Our target is the DUF7768 domain-containing protein from Gammaproteobacteria bacterium.

Target sequence: MRVFISGPYGDHNPKEVIAENVRKADKVARDLMAAGHLVYCPHTMSHGWEDDSRLTRERYLELDFSFLRFWAEGICRIPGESVGADAEMREATRLGLKWVDMPDVGQTNTQGPGDSIAGGIGG
Starting nanobody, numbered straight along the chain: QVQLVESGGGLVQAGGSLRLSCAASRRTFNYMSIAWFRQAPGKEREFVAKIKGYDGKTTYGDSVKGRFTISRDKGKNTVYLQMDSLKPEDTAVYYCAAGFSQSSDTAEEEFDYWGQGTQVTVSS

Predicted complex (target, then binder):
Amino acid sequence: MRVFISGPYGDHNPKEVIAENVRKADKVARDLMAAGHLVYCPHTMSHGWEDDSRLTRERYLELDFSFLRFWAEGICRIPGESVGADAEMREATRLGLKWVDMPDVGQTNTQGPGDSIAGGIGG
Amino acid sequence: QVQLVESGGGLVQAGGSLRLSCAASRRTFNYMSIAWFRQAPGKEREFVAKIKGYDGKTTYGDSVKGRFTISRDKGKNTVYLQMDSLKPEDTAVYYCAAGFSQSSDTAEEEFDYWGQGTQVTVSS
Repeated sequence: MRVFISGPYGDHNPKEVIAENVRKADKVARDLMAAGHLVYCPHTMSHGWEDDSRLTRERYLELDFSFLRFWAEGICRIPGESVGADAEMREATRLGLKWVDMPDVGQTNTQGPGDSIAGGIGG
Repeated sequence: QVQLVESGGGLVQAGGSLRLSCAASRRTFNYMSIAWFRQAPGKEREFVAKIKGYDGKTTYGDSVKGRFTISRDKGKNTVYLQMDSLKPEDTAVYYCAAGFSQSSDTAEEEFDYWGQGTQVTVSS
């Protein structure tokens, strides 16, 4: 399935938090690829572009929403507070995209139990 | 879109119990934070209880803590509000609300979808 990965990035967070969010999203992306999905991961696509003043916030949104609207069949939500990820979830719901569960760390798939998913995220 | 349907409201005597249900048409409901709010005539809408989608943590309004219990059945895409030891002041329209926000905030702005409401009336 073509899966859009949605989660906290760090628009106004310290660089350490941004790097951790990118690392988490990278792992999710690779695990979903290994499971036979195709992924778009905004975190790893634009990681390190933050200092290029020619690239506006609107341009990043345009890029990400193009994948969400015209490429994605499903969405995988990484836990954590994020206004941007919440907006992506609302748009994905409007588009009727399928929910794709977070991959487990060496465990069976869970249908959203808090304990297993919380432990799997490491966060 | 996510459609929320409340059920289980009605008339009950003080000291009695009711269980409200909130069901949704989409499996994404199981990852959403779900809350109950209530509004009595002439009053502002009040937070009652919340269950977070991802970690399942629960939060209660002070006026209902110890008497009301929120729970989730992921298999049925349903959230329940068990209301015990009901008082006349619990009389209100009860609304189910759902949102993708994963904050601990209980403000109405944290919820994207709202049900039509179900009436609960507690008689003396």

The structures and binding effects reported here are plausible, but all of them are computed and none is measured.

We begin with Arg26Tyr + Ser104Lys + Tyr113Asn. In the parent, Arg26 in CDR1 lightly brushes the target's Thr93, Gly96 and Leu97. In CDR3, Ser104 grazes Glu81 and Tyr113 grazes Arg90 and Thr93. This variant is a poorer predicted binder, so the parent stands. The model offers no trustworthy placement for it, so the contacts cannot tell us which replacement matters.

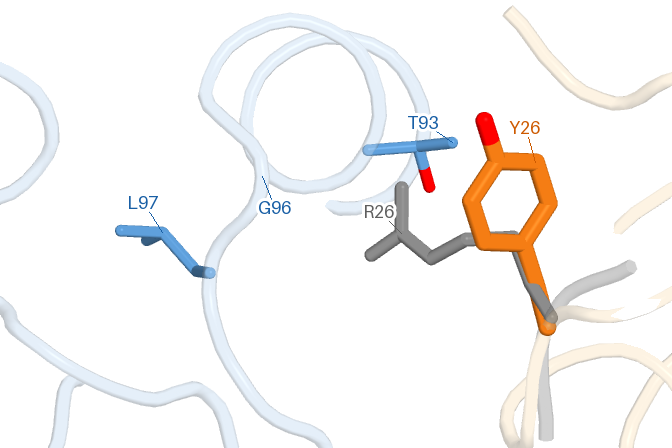
Arg26Tyr near the target's Thr93, Gly96 and Leu97, with the old side chain in gray, the new one in orange and target residues in blue, the variant laid onto the earlier design's pose. These views use one predicted model apiece and draw its polar contacts as dashes; the text counts only contacts that most of the models share.

Next comes Phe100Ile + Ser101Trp + Asp112Glu, all in CDR3. Phe100 lies against the target's Asp86, Met89, Arg90 and Thr93, Ser101 just reaches Asp86, and Asp112 forms a salt bridge with Arg90. The variant falls far behind in the prediction, and we keep the parent. Again there is no reliable placement. Isoleucine is greasy but lacks phenylalanine's aromatic ring, which may be part of the problem.

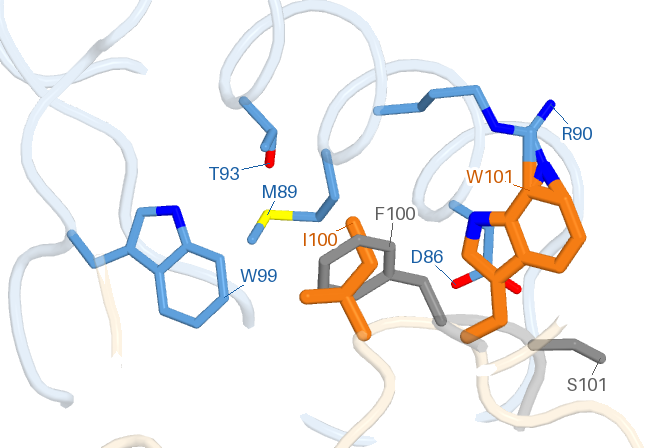
Phe100Ile and Ser101Trp beside the target's Asp86, Met89, Arg90, Thr93 and Trp99.

Now take Arg26Thr + Ser101Lys + Tyr113Pro. The three parent residues make only the light contacts already described. This one comes out behind in the prediction, and its replacements are dropped. Thr26 does gain contact with Trp99 and a hydrogen bond to Asp101, and Pro113 reaches Trp99. But the pose moves: Tyr31 gives up its hydrogen bond to Asp101, and Gln102 loses Pro79 and its hydrogen bond to the Gly80 backbone. The new contacts probably don't repay those polar losses.

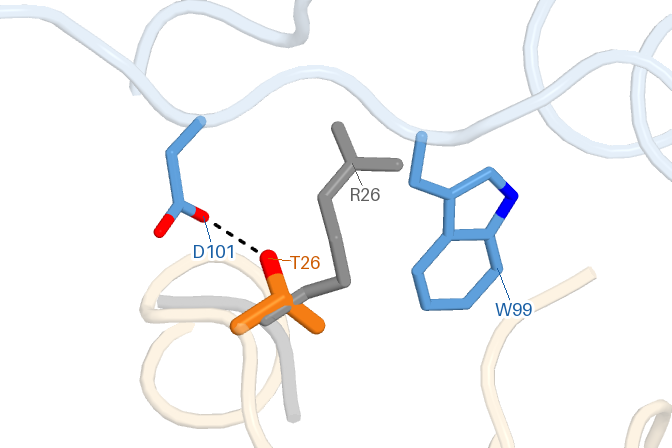
Arg26Thr near the target's Trp99 and Asp101, with the old binder laid onto the new pose.

The next variant is Tyr31Val + Asp55Gly + Phe100Leu. Tyr31, in CDR1, stacks on Trp99 and hydrogen-bonds to Asp101. Asp55, in CDR2, touches nothing steadily, and Phe100 has its helix contacts. The result is a poorer predicted binder, and the parent remains. Leu100 still meets Met89, Arg90 and Thr93, and adds Trp99, but Val31 has no steady contact. Valine has neither the ring nor the hydroxyl of tyrosine, a likely handicap here, though the three replacements are not separated.

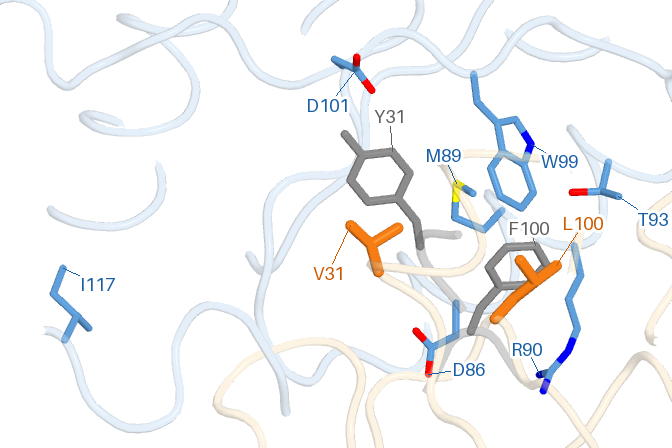
Phe100Leu and Tyr31Val, with the target's Asp86, Met89, Arg90, Thr93, Trp99 and Asp101 among the residues drawn.

Consider Tyr54Leu + Gln102Tyr. Tyr54, in CDR2, rests on Pro79. Gln102, in CDR3, covers Pro79 and Gly80 and hydrogen-bonds to the Gly80 backbone. In the prediction this variant trails the parent by a wide margin, so neither replacement is kept. No dependable pose comes with it. One plausible cost is that leucine offers Pro79 no aromatic face.

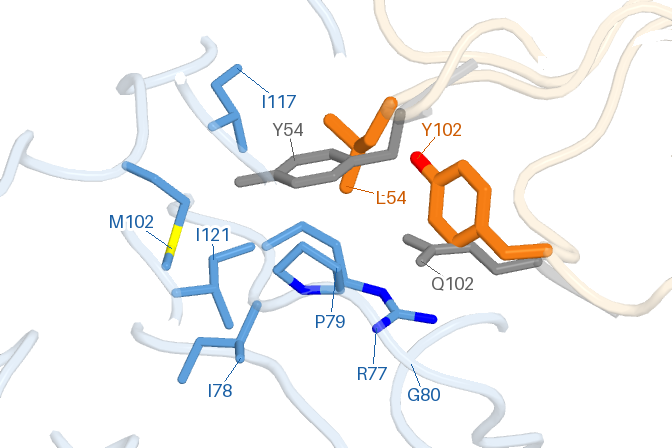
Tyr54Leu and Gln102Tyr around the target's Arg77, Pro79 and Gly80, the variant laid onto the earlier design's pose.

What if the ring at that position gets bigger? Tyr54Trp is tested alone, against the same Pro79 contact. It is a poorer predicted binder, and Tyr54 stays. Trp54 keeps Pro79 and even adds Arg77, yet the pose shifts and Gln102 loses both Pro79 and its hydrogen bond to Gly80. The extra bulk may be what disturbs its neighbor.

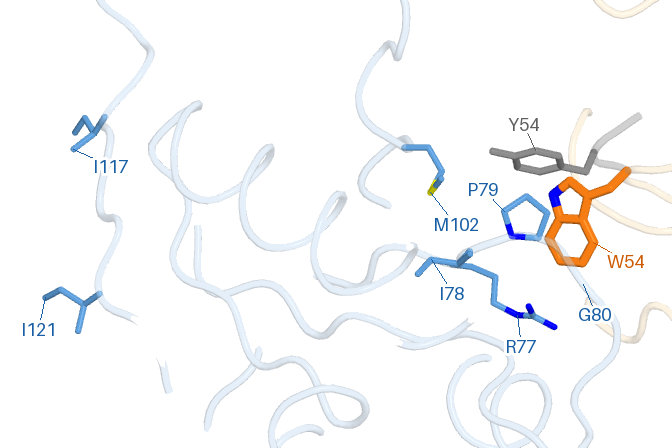
Tyr54Trp beside the target's Arg77, Pro79 and Gly80.

Position 54 returns in Arg26His + Tyr54Asp. Arg26 has its light touches on Thr93, Gly96 and Leu97, and Tyr54 sits on Pro79. The pair comes out behind in the prediction and goes no further. His26 grazes only Thr93, Asp54 holds nothing steadily, and Gln102 loses its contacts with Pro79 and Gly80. A small charged group is probably a weak partner for a proline, but histidine may share the blame.

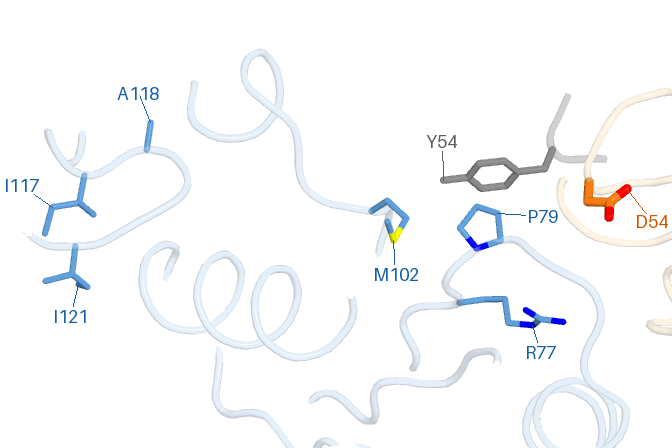
Tyr54Asp near the target's Arg77 and Pro79.

Here is another single replacement: Asp112Tyr. In the parent, Asp112 packs against Arg90 and forms a salt bridge with it. The variant is a much poorer predicted binder, so Asp112 is retained. The new placement cannot be trusted, but the chemistry is suggestive: tyrosine brings no negative charge to answer the arginine.

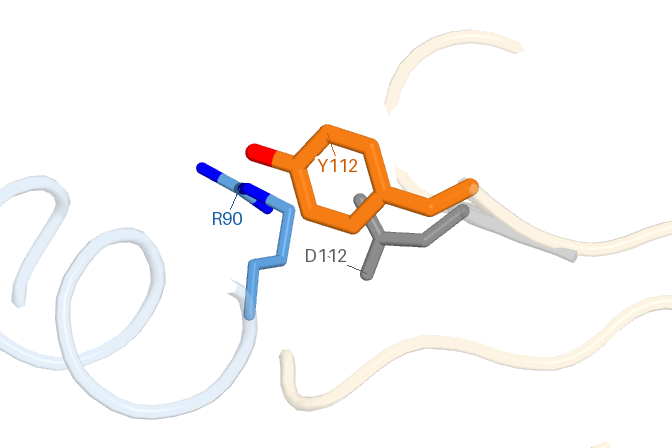
Asp112Tyr beside the target's Arg90, the variant laid onto the earlier design's pose.

Now a residue off the contact surface: Glu110Lys. Glu110 belongs to CDR3 but has no steady contact with the target. This variant is a far better predicted binder and becomes the parent, carrying Lys110 forward. Lys110 touches nothing either. Instead the pose shifts, bringing Val2, Arg26 and Met32 onto Trp99 while Thr28 lets go of it. Breaking up a run of acidic residues in CDR3 may help the loop settle, but the contacts do not prove it.

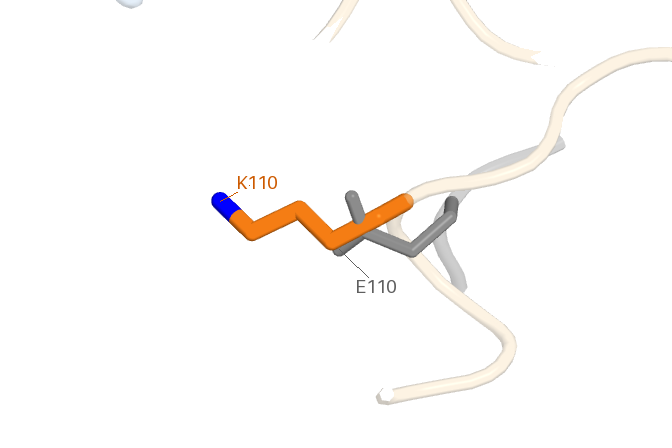
Glu110Lys, where no target residue is close enough to be drawn.

On that parent we try Phe29Val + Lys52Arg. Phe29 in CDR1 and Lys52 in CDR2 both lack steady target contacts. The pair comes out ahead in the prediction, so Val29 and Arg52 join Lys110 in the new parent. Neither new side chain touches the target. Elsewhere, Arg26 gains a hydrogen bond to the Leu97 backbone, while Asp112 keeps its salt bridge but packs less on Arg90. The Arg26 bond may help, but the contacts leave each replacement's share open.

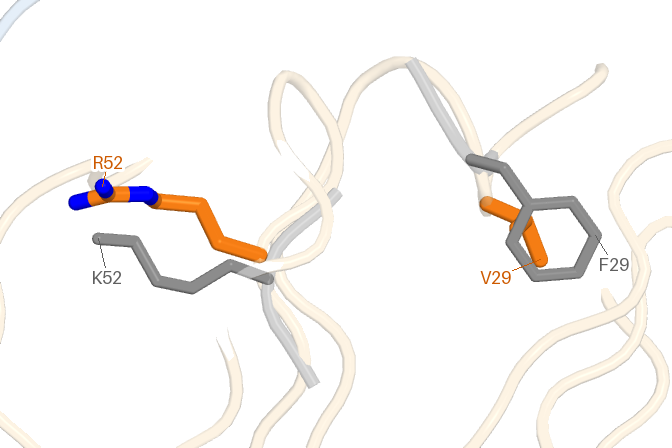
Lys52Arg and Phe29Val, where no target residue is close enough to be drawn.

Next is Arg26Ser + Ser103Arg + Asp112Ser. Arg26 now bonds to the Leu97 backbone and packs on Trp99, Ser103 in CDR3 lies against Glu81, and Asp112 holds its salt bridge with Arg90. This is a much poorer predicted binder, and the parent is unchanged. No usable pose emerges. Serine at 112 cannot form the salt bridge, a reasonable suspect among three.

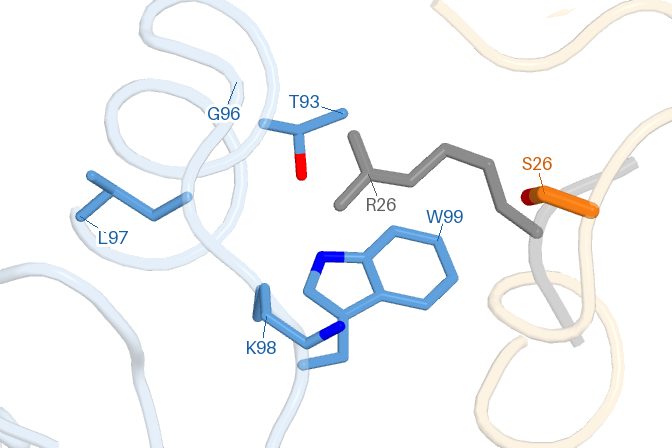
Arg26Ser near the target's Thr93, Gly96, Leu97, Lys98 and Trp99, the variant laid onto the earlier design's pose.

In Arg26Gly + Tyr31Leu, two busy CDR1 residues change together. Arg26 has the contacts just named. Tyr31 packs on Trp99 and Val100 and hydrogen-bonds to Asp101 and to the backbones of Trp99 and Asp101. The prediction puts this variant far behind, and both residues are kept. The pose is a different one: Gly26 makes no steady contact, while Leu31 touches Met89 and Trp99. Leucine can still be greasy, but it cannot replace tyrosine's hydrogen bonds, which probably hurts.

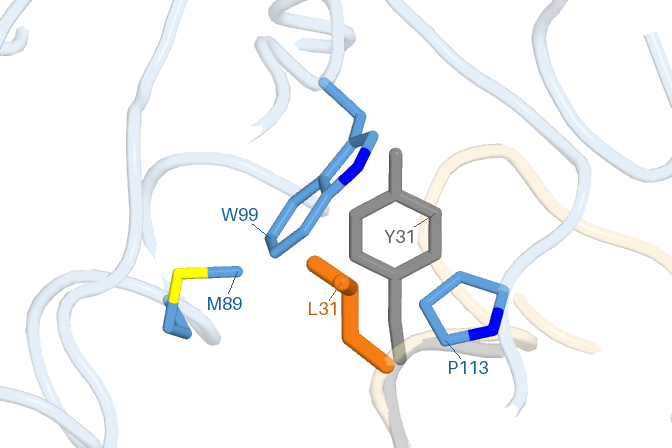
Tyr31Leu near the target's Met89, Trp99 and Pro113, with the old binder laid onto the new pose.

Then comes Ser103Lys by itself, at the residue resting on Glu81. A positive charge facing a negative one sounds attractive. Still, it is a poorer predicted binder, and Ser103 stays for now. Lys103 does keep its contact with Glu81, but the pose shifts and Phe100 loses Trp99. That shift may cost more than the charge match gives.

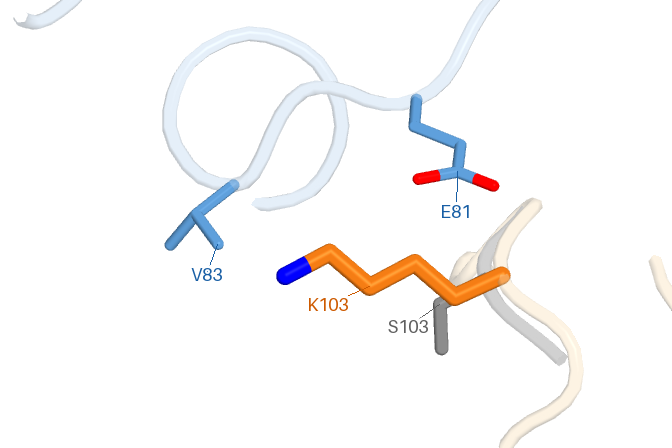
Ser103Lys beside the target's Glu81 and Val83, with the old binder laid onto the new pose.

The same lysine reappears in Thr28Ala + Ser103Lys + Ser104Asp. Thr28 barely meets Trp99, Ser103 packs on Glu81, and Ser104 only grazes Glu81. This variant is level with the parent in the prediction, so the parent holds. Ala28 still skims Trp99 and Lys103 still meets Glu81, while Asp104 has no steady contact and Asp112 packs on Arg90 again. Gains and losses may simply balance.

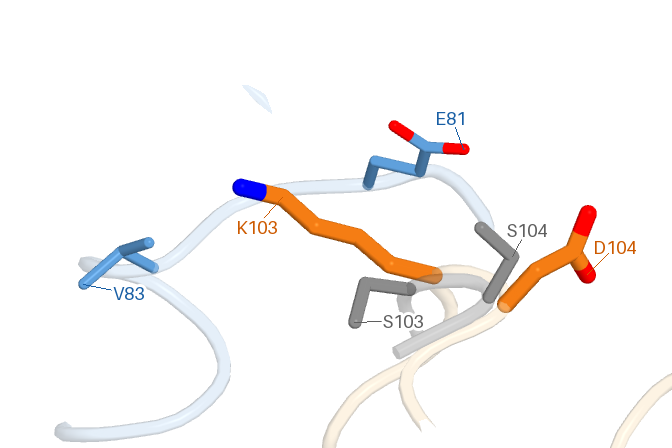
Ser103Lys and Ser104Asp near the target's Glu81 and Val83, with the old binder laid onto the new pose.

Thr28Ser + Tyr113Met follows. Thr28 lightly touches Trp99, and Tyr113 lightly touches Thr93. The pair is a much poorer predicted binder and is set aside. Ser28 behaves like threonine, but Met113 loses its steady contact. Arg27 takes over the bonding to Leu97 and the packing on Trp99 as Arg26 lets go, and Tyr31 loses its bond to the Asp101 backbone. The contacts alone don't account for so large a drop.

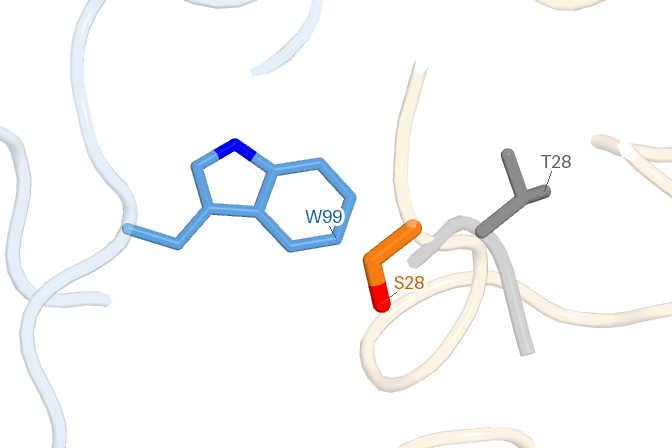
Thr28Ser beside the target's Trp99, with the old binder laid onto the new pose.

Now Thr28Ala + Lys57Ser + Ser103Lys. Thr28 and Ser103 have the contacts we know, and Lys57 in CDR2 has none. This variant is a better predicted binder and becomes the parent, with Ala28, Ser57 and Lys103 carried forward. Ala28 packs on Trp99, and the backbone of Lys103 hydrogen-bonds to Glu81. Arg52 now forms a salt bridge with Glu81, and Tyr54 adds Arg77 and a hydrogen bond to the Gly80 backbone. Those polar gains plausibly outweigh the loss of Phe100's contact with Trp99 and Gln102's bond to Gly80.

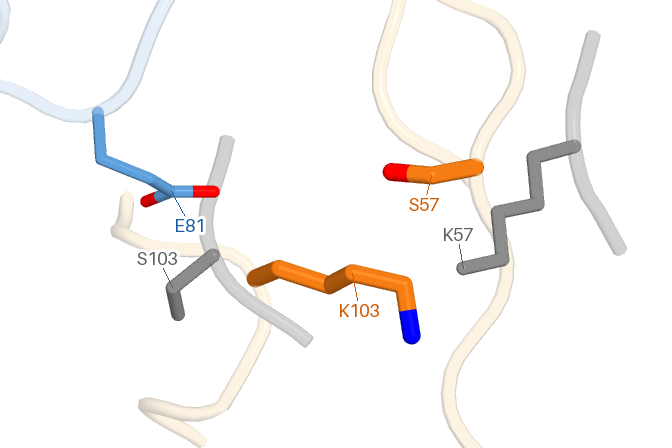
Ser103Lys and Lys57Ser near the target's Glu81.

That makes Arg52Thr + Tyr54Asp a pointed question. Arg52 holds its salt bridge with Glu81, and Tyr54 covers Arg77, Pro79 and Gly80. The variant comes out far behind in the prediction, and the parent survives. There is no confident placement to inspect. Threonine has no charge to pair with Glu81, a likely cost, though Asp54 arrives at the same time.

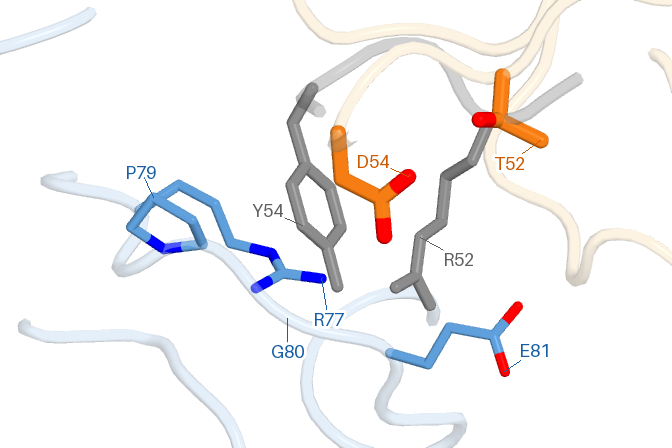
Tyr54Asp and Arg52Thr near the target's Arg77, Pro79, Gly80 and Glu81.

So the best design carries Thr28Ala + Phe29Val + Lys52Arg + Lys57Ser + Ser103Lys + Glu110Lys, and it is a far better predicted binder than the starting nanobody.

Best design: QVQLVESGGGLVQAGGSLRLSCAASRRAVNYMSIAWFRQAPGKEREFVAKIRGYDGSTTYGDSVKGRFTISRDKGKNTVYLQMDSLKPEDTAVYYCAAGFSQKSDTAEEKFDYWGQGTQVTVSS

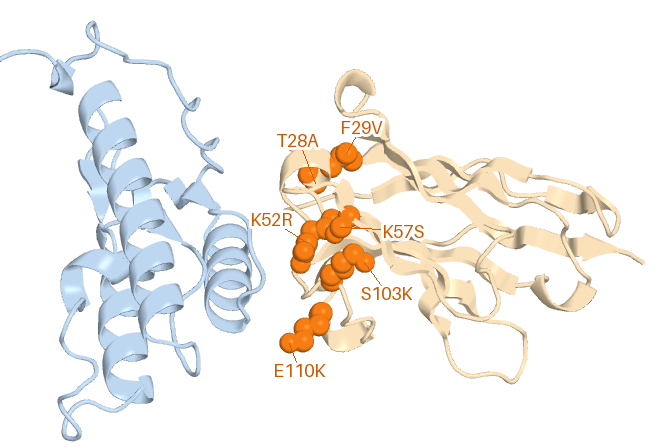
The whole complex, target in pale blue and binder in pale orange, with the side chains that differ from the start as orange spheres.

What does this target want from a binder? The predictions favor an acid at position 112 to pair with the target's Arg90. Tyrosine there fails badly on its own, and glutamate and serine appear only in losing combinations. They favor tyrosine at 54, over Pro79 and Gly80: tryptophan alone falls behind, and leucine and aspartate do so in company. Tyrosine at 31 suits Trp99 and Asp101, and phenylalanine at 100 suits the helix around Met89 and Arg90, though their replacements were never tested alone. Arginine at 26 also looks worth keeping for Leu97 and Trp99, with the same caveat.

Around Glu81, positive charge can help, but context decides. Arg52 pairs with it in the best design, while Lys103 falls behind alone, draws level in one combination and gains in another. Away from the contacts, lysine at 110 brings a large predicted gain by itself, so residues that never touch the target deserve attention too. What the predictions advise against is removing the charge at 112, swapping the tyrosine at 54, or judging a replacement only by the contact it makes itself.